# Side-chain chemistry at a strand edge of CcmA

The exposed edge of a β-strand poses a particular chemical problem. Its backbone amides and carbonyls can already bond to water, so a binder must replace those bonds with well-aligned ones of its own while accommodating the nonpolar and charged side chains nearby. Here the edge belongs to the cell shape determination protein CcmA, and the binder is a 64-residue miniprotein.

Target sequence: MLNRKRRERHQASDDTSLIARGTVIRGDLCFRGALHLDGRVEGTIVAEGEDAMFTLSEHGQVDGEIRVPHAILNGHVTGDVWVTTRLELSAQARIDGNLRYHTLEMAAGAQINGSISREGDGGEAAAPHELPAPAETEEAVSA

Starting design: SESEFEKALIKFLNENKDKKNLRLILGGDDDDPEIYFTQDGKVYDLTSDYKATIKDGRLIITKQ

Modelled complex:
């Protein structure tokens, strides 16, 4: 906007994309800026830009791969997740697959059923997991 | 072993899920890891102020 040159957040985020509940996308989804998914994607989600942010709502579902720098997951992912900078898992989040991350913030209740490997270790570490059945302690009113 | 430790931390987090706003942060570099629990703005740094060990399959956290 007003800065032409030495602003440093002028490339942080361009736009927000929202995929409403009830929408199903089959195939690869590539985005910049912020993507909020309330529907379902069957395929690979890839971001462009170091500041891109993927948010999966509590009702959102991904069946496939996620490769993004920043993610907030509240819903269910079946497949591999690679978040290169910061991953946040809310209490309702569930990942059935292998997770690669650099920084992970995880609320109590979230579940990861698969291997967990921190990026920068040069590979995947097969980690046993002991997470029980799905958590369901949320008492929020239905929305 | 690091993966076992991370899994033990996640297990501890979920054994305490009835505590509101409890979160686990795993990050940092291989040589200088950052491991925290947070709750209501308070930070429990497991690399300095607290020590976490596995004993008999359970995670034990003690203040140093």
């Amino acid at each position: 906007m007003l800065n032409r040159k030495r602003r440093e957040r002028h490339q942080a985020s361009d736009d927000t994309s929202l995929i409403a509940r009830g929408t199903v996308i089959r195939g690869d989804l590539c985005f910049r800026g912020a993507l909020h998914l309330d529907g379902r994607v069957e395929g690979t989600i890839v971001a462009e830009g170091e500041d891109a942010m993927f948010t999966l709502s509590e009702h959102g579902q991904v069946d496939g791969e996620i490769r993004v720098p920043h993610a907030i997951l509240n819903g269910h992912v079946t497949g591999d997740v690679w978040v290169t900078t910061r991953l946040e898992l809310s209490a309702q989040a569930r990942i059935d697959g292998n997770l690669r991350y650099h920084t992970l913030e995880m609320a109590a209740g979230a579940q990861i059923n698969g291997s967990i490997s921190r990026e920068g270790d040069g590979g995947e570490a097969a980690a046993p997991h002991e997470l029980p059945a799905p958590a369901e302690t949320e008492e929020a009113v239905s929305a | 072993s690091e993966s076992e430790f991370e899994k033990a931390l996640i297990k501890f987090l979920n054994e305490n899920k009835d505590k509101k706003n409890l979160r686990l942060i795993l990050g940092g570099d291989d040589d200088d890891p950052e491991i925290y629990f947070t709750q209501d703005g308070k930070v429990y740094d497991l690399t300095s102020d607290y020590k976490a060990t596995i004993k008999d399959g359970r995670l034990i956290i003690t203040k140093q």

All structures and outcomes described here come from model predictions, not from experiments.

In the starting design, binder Leu22, Leu24 and Leu26 pair through their backbones with target Ala108, Met106 and Leu104, respectively. The binder's helix lies alongside, with Ile10 and Leu13 against target Met106. Each candidate is made from the running best and compared with it. Residues numbered up to 64 below belong to the binder, and higher numbers belong to the target.

## The pairing strand and the N-terminal loop

L22Y, in the binder's first strand, is predicted to be strongly deleterious. Leu22 makes a backbone hydrogen bond with target Ala108, whereas the tyrosine candidate cannot be placed reliably on the target. Tyrosine has the same backbone groups, so the difficulty presumably lies in accommodating its larger ring in this design.

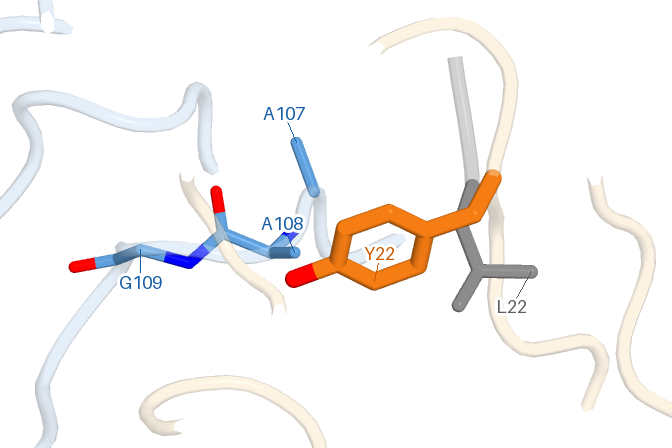
L22Y is overlaid on the earlier pose near target Ala107, Ala108 and Gly109, with the old side chain gray, the new one orange and target residues blue. In every panel, a dashed line is a polar contact in that particular model; the text follows the consensus of the predictions, so the two can differ.

S3K, in the loop before the helix, is predicted to be neutral. Serine and lysine both only graze target Ile116. The pose shifts and binder Lys7 loses its packing against Ile116, at no apparent net cost. The starting design remains the running best.

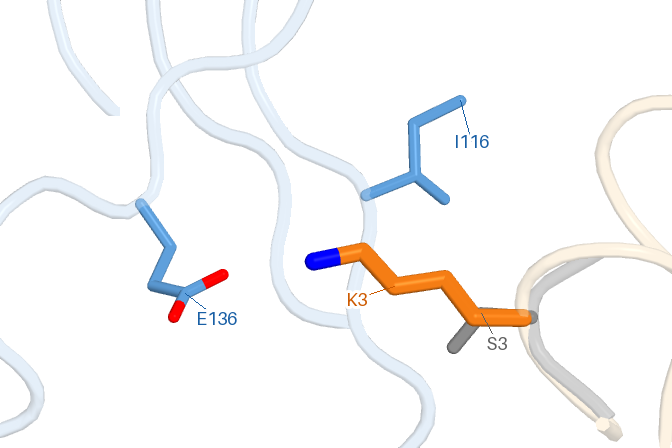
S3K is shown with target Ile116 and Glu136, the old binder overlaid on the new pose.

With L24E, predicted affinity falls sharply. Leu24 sits in the middle of the pairing strand, bonded to the backbone of target Met106, and the glutamate candidate has no dependable binding geometry. A likely reason is the cost of stripping water from a carboxylate in nonpolar surroundings.

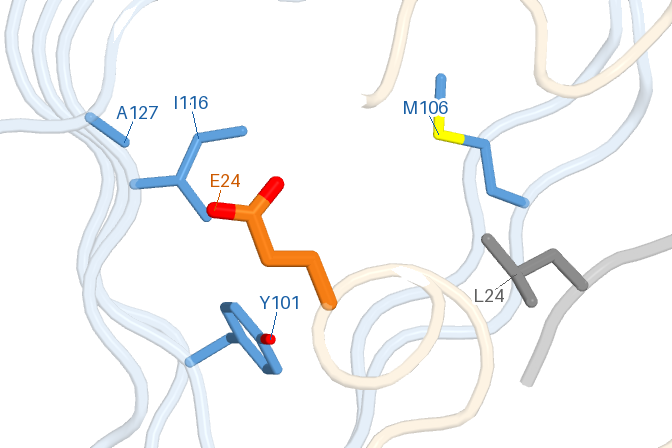
L24E is overlaid on the earlier pose with target Tyr101, Met106, Ile116 and Ala127.

L24K puts the opposite charge at that position and is predicted to bind far more weakly. The pairing with target Met106 again gives way to an uncertain placement. That both charges fare badly suggests a need for a nonpolar side chain here, whether for the interface or for the binder's own fold.

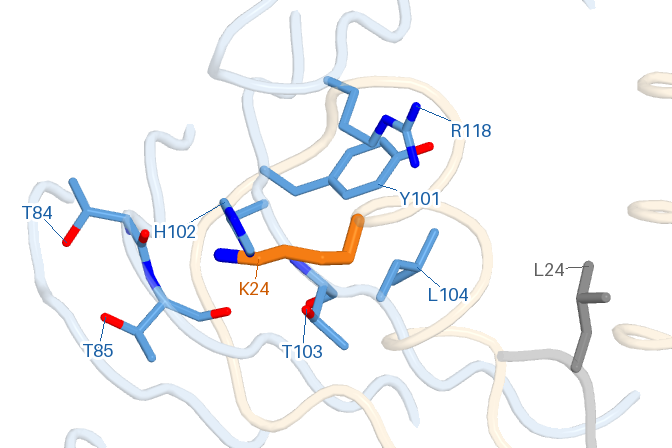
L24K is overlaid on the earlier pose, with target residues including Tyr101, Leu104 and Arg118.

## The helix face and the C-terminal strand

N14Q lengthens a helix side chain by one methylene, and the predicted effect is positive. Asn14 hydrogen-bonds to the backbone of target Gly109 and Ala110. In a shifted pose, Gln14 instead reaches the backbone of Ile112, bonds through its own backbone to Gln111, and rests against Met106 and Gln111. The longer amide appears to suit this part of the target better. Binder Leu13 also gains a backbone bond with Gly109 and Ile10 meets Leu104, although Glu6 loses its bond to Tyr101. N14Q is carried forward.

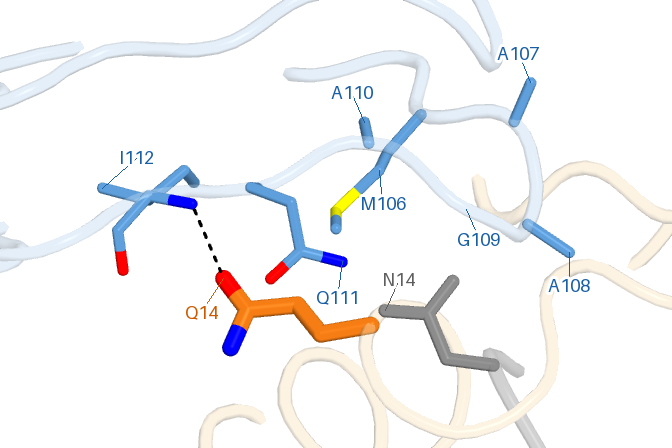
N14Q is shown beside the target segment from Met106 to Ile112.

T62K, in the binder's C-terminal strand, leaves predicted affinity about the same. Neither threonine nor lysine makes a persistent target contact in this pose, and binder Ile10 loses its contact with Leu104. The running best keeps Thr62.

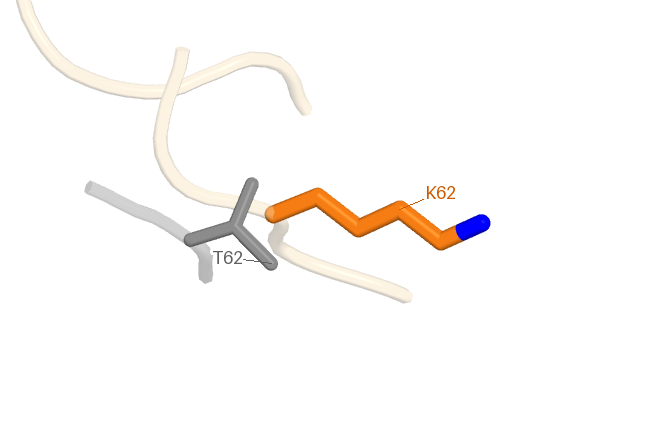
T62K is shown with no target residue near enough to draw.

The helix edit L13M is predicted to boost binding. Like leucine, Met13 lies against target Met106, Ala107 and Ala108 and makes a backbone bond with Gly109. The pose shifts, but the unchanged partners do not explain the gain. Possibly the flexible, unbranched side chain fits this surface more easily. Met13 joins Gln14 in the running best.

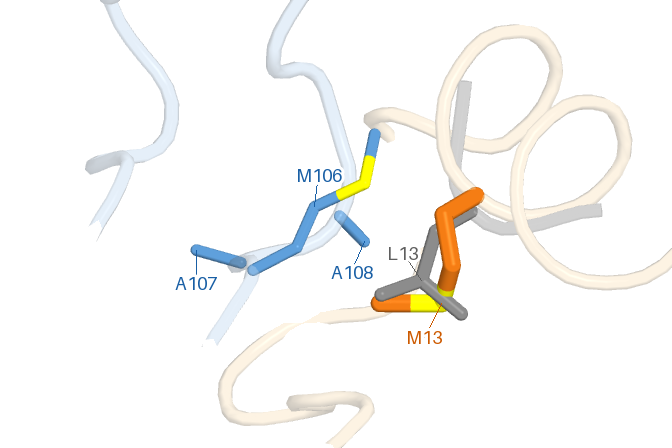
L13M is shown with target Met106, Ala107 and Ala108.

## The Ala108 loop and the target's C-terminal tail

L22Y, now made alongside Met13 and Gln14, is predicted to diminish binding greatly. Tyr22 keeps the backbone bond with target Ala108 and adds packing against that residue. However, the binder moves and Gln14 loses its bond to Ile112, which suggests that making room for the ring disturbs the helix contacts. The edit is not kept.

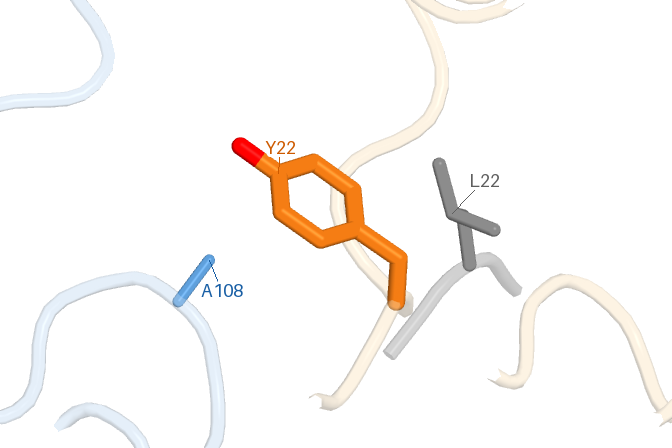
L22Y is shown with target Ala108, the old binder overlaid on the new pose.

L22Y and T62K, made together, are predicted to be beneficial. The pose changes, and both residues engage the target's C-terminal tail. Tyr22 retains the Ala108 bond, lies against Val141 and hydrogen-bonds to the backbone of Ser142. Lys62 meets Glu138, whereas threonine had no steady partner. Binder Asn16 and Lys19 also reach Ala143, and Leu24 gains packing against Met106 as Gln14 loses it.

Neither edit helps in the candidates that carry it alone, so the gain belongs to the pair. One interpretation is that lysine attracts the acidic tail, which then offers the tyrosine a partner. Both edits are carried forward.

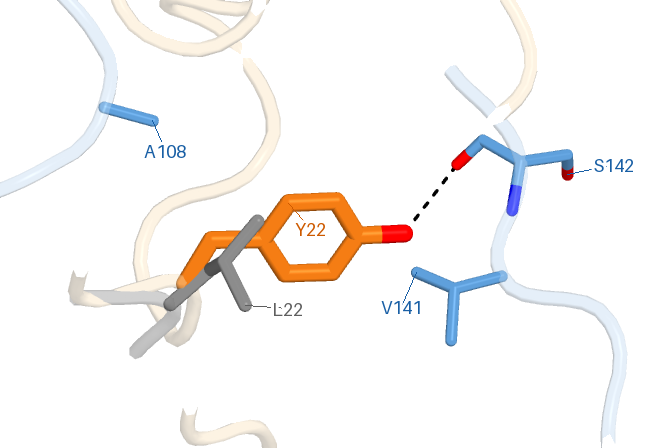
L22Y is shown with target Ala108, Val141 and Ser142, the old binder overlaid on the new pose.

For K63Y, near the binder's C-terminus, the predicted effect is negligible. Lys63 only brushes target Glu136 and Glu138, and tyrosine finds no lasting contact. Packing against Met106 passes from binder Leu24 back to Gln14, and Tyr50 loses its packing against Ala135. The running best is unchanged.

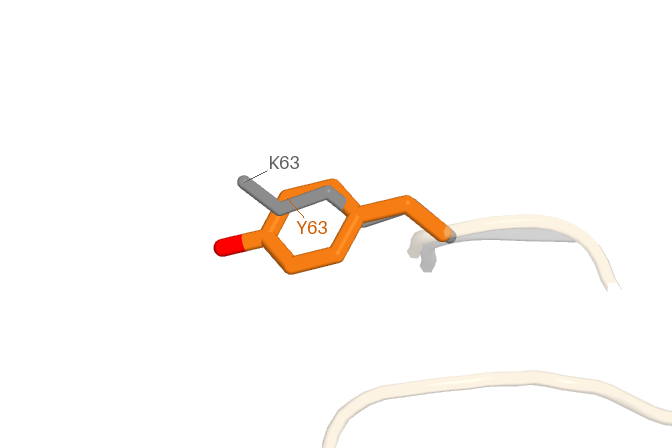
K63Y is shown with the old binder overlaid on the new pose and no target residue within drawing range.

M13L restores the original helix residue, and predicted affinity falls steeply. Met13 covers target Met106 through Ala108, while the leucine candidate yields no trustworthy pose. Earlier designs dock with Leu13, so the preference for methionine over leucine seems to have grown with the intervening edits. Met13 stays.

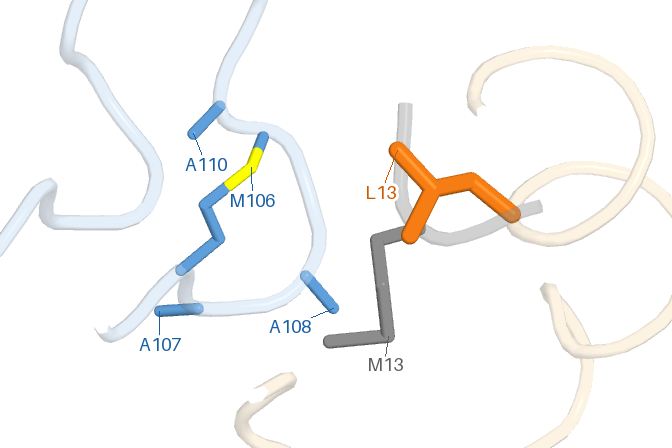
M13L is shown with target Met106, Ala107, Ala108 and Ala110.

Y22F removes the ring's hydroxyl and is predicted to bind more weakly. Phe22 keeps the backbone bond with target Ala108 and leans on that residue, but the Val141 and Ser142 contacts disappear as the pose shifts. Binder Asn16 and Lys19 also leave Ala143. In this background the hydroxyl plausibly helps to hold the tail, and Tyr22 is retained.

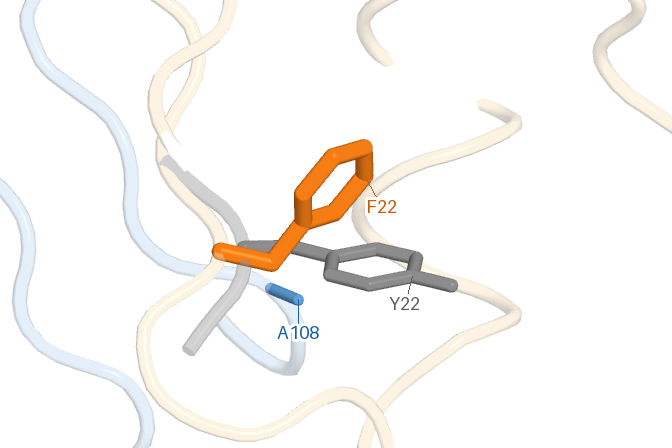
Y22F is shown with target Ala108, the old binder overlaid on the new pose.

Q39M with I61R, in the binder's second and fifth strands, has a strongly negative predicted effect. Position 39 touches target Val141 as either residue. Ile61 packs against Val141 and pairs with the backbone of Glu139, whereas Arg61 merely skims Glu136, Thr137 and Glu139. Binder Tyr22 also loses its bond to Ser142. The contacts point toward I61R, despite arginine's apparent match to an acidic tail, but neither edit is tested alone. Both are dropped.

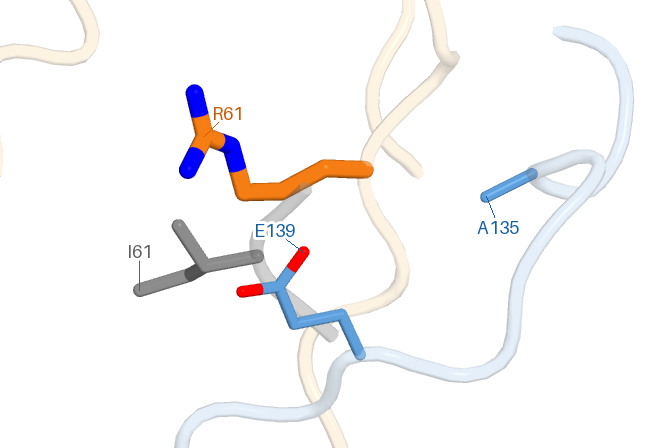
I61R is shown with target Ala135 and Glu139, the old binder overlaid on the new pose.

## The Tyr101, Ile116 and Arg118 patch and the adjoining binder helix

E2I with T38I, in the N-terminal loop and second strand, is predicted to bind more tightly. Glu2 has no stable target contact, but Ile2 settles against Tyr101, Ile116 and Arg118. An aromatic ring, an aliphatic side chain and the methylenes of arginine make a suitable surface for a nonpolar residue. Some tail contacts lapse, including binder Tyr22 with Val141 and the salt bridge from Lys42 to Glu139.

Position 38 makes no steady contact before or after. Ile2 is therefore the likelier source of the gain, although Ile38 could act through the binder's fold. Both enter the running best.

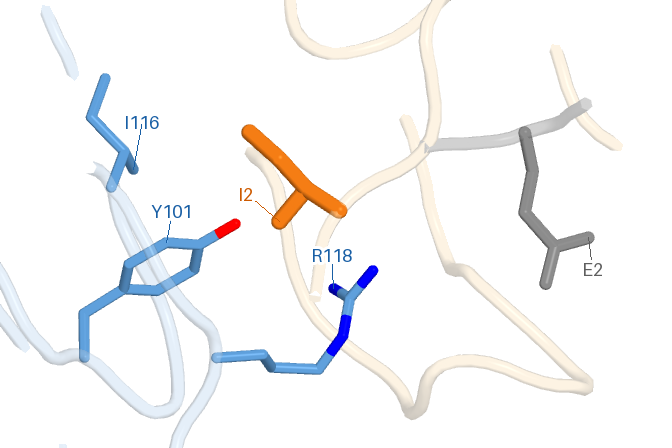
E2I is shown with target Tyr101, Ile116 and Arg118, the old binder overlaid on the new pose.

Q14R in the helix, combined with Y50F in the fourth strand, is predicted to be highly deleterious. Gln14 bonds to target Gln111 and Ile112, while Arg14 makes only glancing contact with Ile112. Phe50 lacks the hydroxyl of Tyr50 and loses the bond to the backbone of Ala135. Each edit removes hydrogen bonding to the target's main chain, and their shares of the loss cannot be separated. Neither is kept.

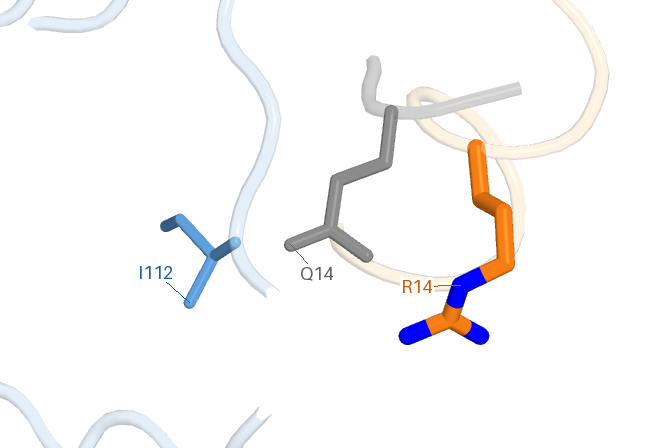
Q14R is shown with target Ile112, the old binder overlaid on the new pose.

F12S, also in the helix, is predicted to diminish binding. Phe12 scarcely reaches target Ala143 and serine has no steady partner, so the contacts explain little. The ring may instead support the helix within the binder's fold. Phe12 remains.

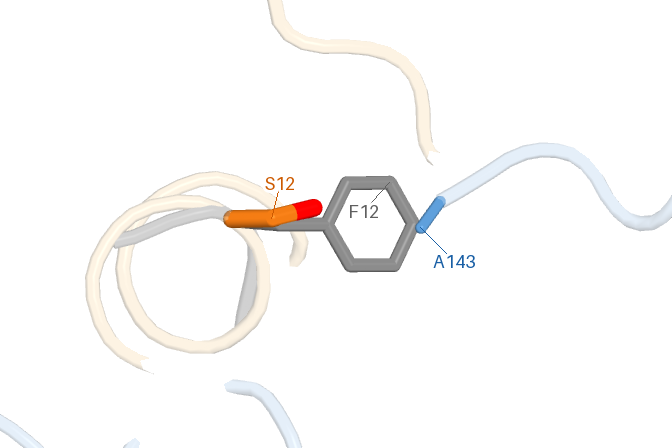
F12S is shown with target Ala143.

With I2V and R58E, predicted affinity holds roughly level. Val2 occupies the same target patch as isoleucine and also touches Ser117. In the fifth strand, Glu58 replaces arginine's marginal tail contacts with packing and a hydrogen bond to Ser142, while binder Arg23 loses contact with Ala107. The edits may each be tolerated or may offset one another, and neither is adopted.

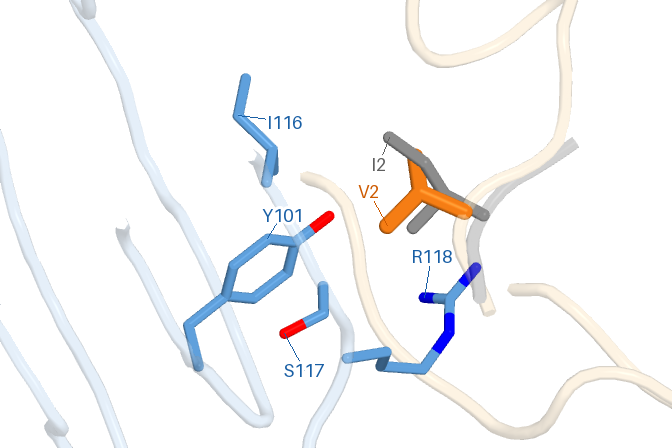
I2V is shown with target Tyr101, Ile116, Ser117 and Arg118.

M13F places a ring on the helix face and is predicted to be neutral. Phe13 preserves the packing against target Met106 and Ala108 and the backbone bond with Gly109, but not the Ala107 contact. Since a larger residue is tolerated, leucine's disadvantage probably reflects shape more than bulk. The running best keeps methionine.

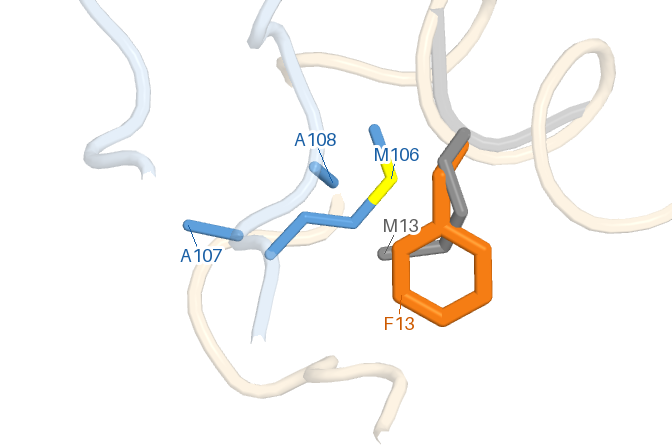
M13F is shown with target Met106, Ala107 and Ala108.

D29R reverses a charge in the loop after the pairing strand, with essentially no predicted effect. Asp29 lies at the fringe of target Arg118, whereas Arg29 rests against Asp121. Either residue has an opposite charge nearby without forming a salt bridge, which may explain the tolerance. The edit is not carried forward.

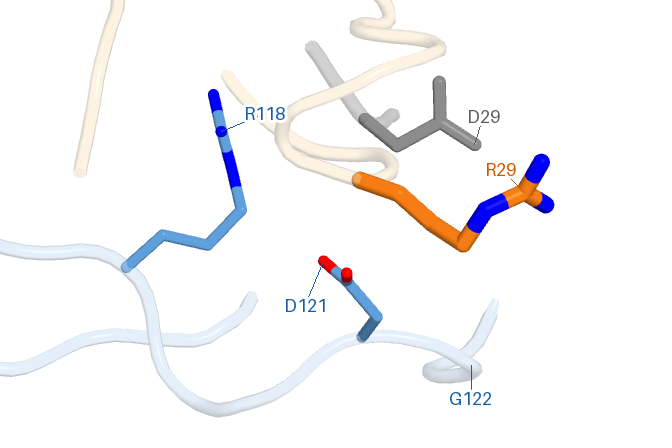
D29R is shown with target Arg118, Asp121 and Gly122.

## The assembled interface

The best design overall carries E2I, L13M, N14Q, L22Y, T38I and T62K. It is predicted to bind far more tightly than the starting design, and its interface is modelled with confidence.

Final design: SISEFEKALIKFMQENKDKKNYRLILGGDDDDPEIYFIQDGKVYDLTSDYKATIKDGRLIIKKQ

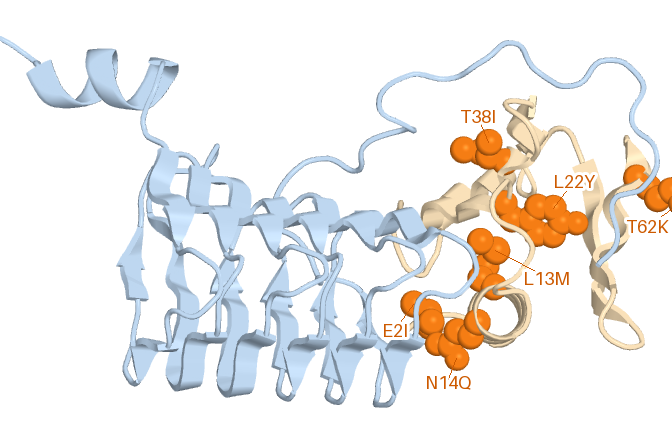
The whole final complex is shown with the target pale blue, the binder pale orange and side chains that differ from the start as orange spheres.

The predictions favor a binder strand whose positions 22, 24 and 26 pair with target Ala108, Met106 and Leu104, with nonpolar leucine at 24. Salt bridges flank this strand in the final model, from binder Arg23 to Glu88 and Glu105, and from Glu6 and Asp30 to Arg118. On the helix, the predictions favor methionine or phenylalanine at 13 over target Met106, and glutamine at 14 to reach the Ile112 backbone. Isoleucine or valine at 2 covers the Tyr101, Ile116 and Arg118 patch, though each is tested only alongside another edit.

Along the target's tail, the favored design keeps binder Ile61 against Val141 and Tyr50 bonded to Ala135. Tyr22 is favored only together with Lys62, and the tail contacts of that pair are not among the steady ones in the final model, so its mechanism is uncertain.

The predictions argue against either charge at 24, leucine at 13, serine at 12, and a ring at 22 other than tyrosine accompanied by Lys62. They also disfavor Q14R with Y50F, and Q39M with I61R. The edits tried at peripheral positions 3, 29 and 63 change little, so the preference is chiefly for close nonpolar packing and well-placed hydrogen bonds to the target's backbone.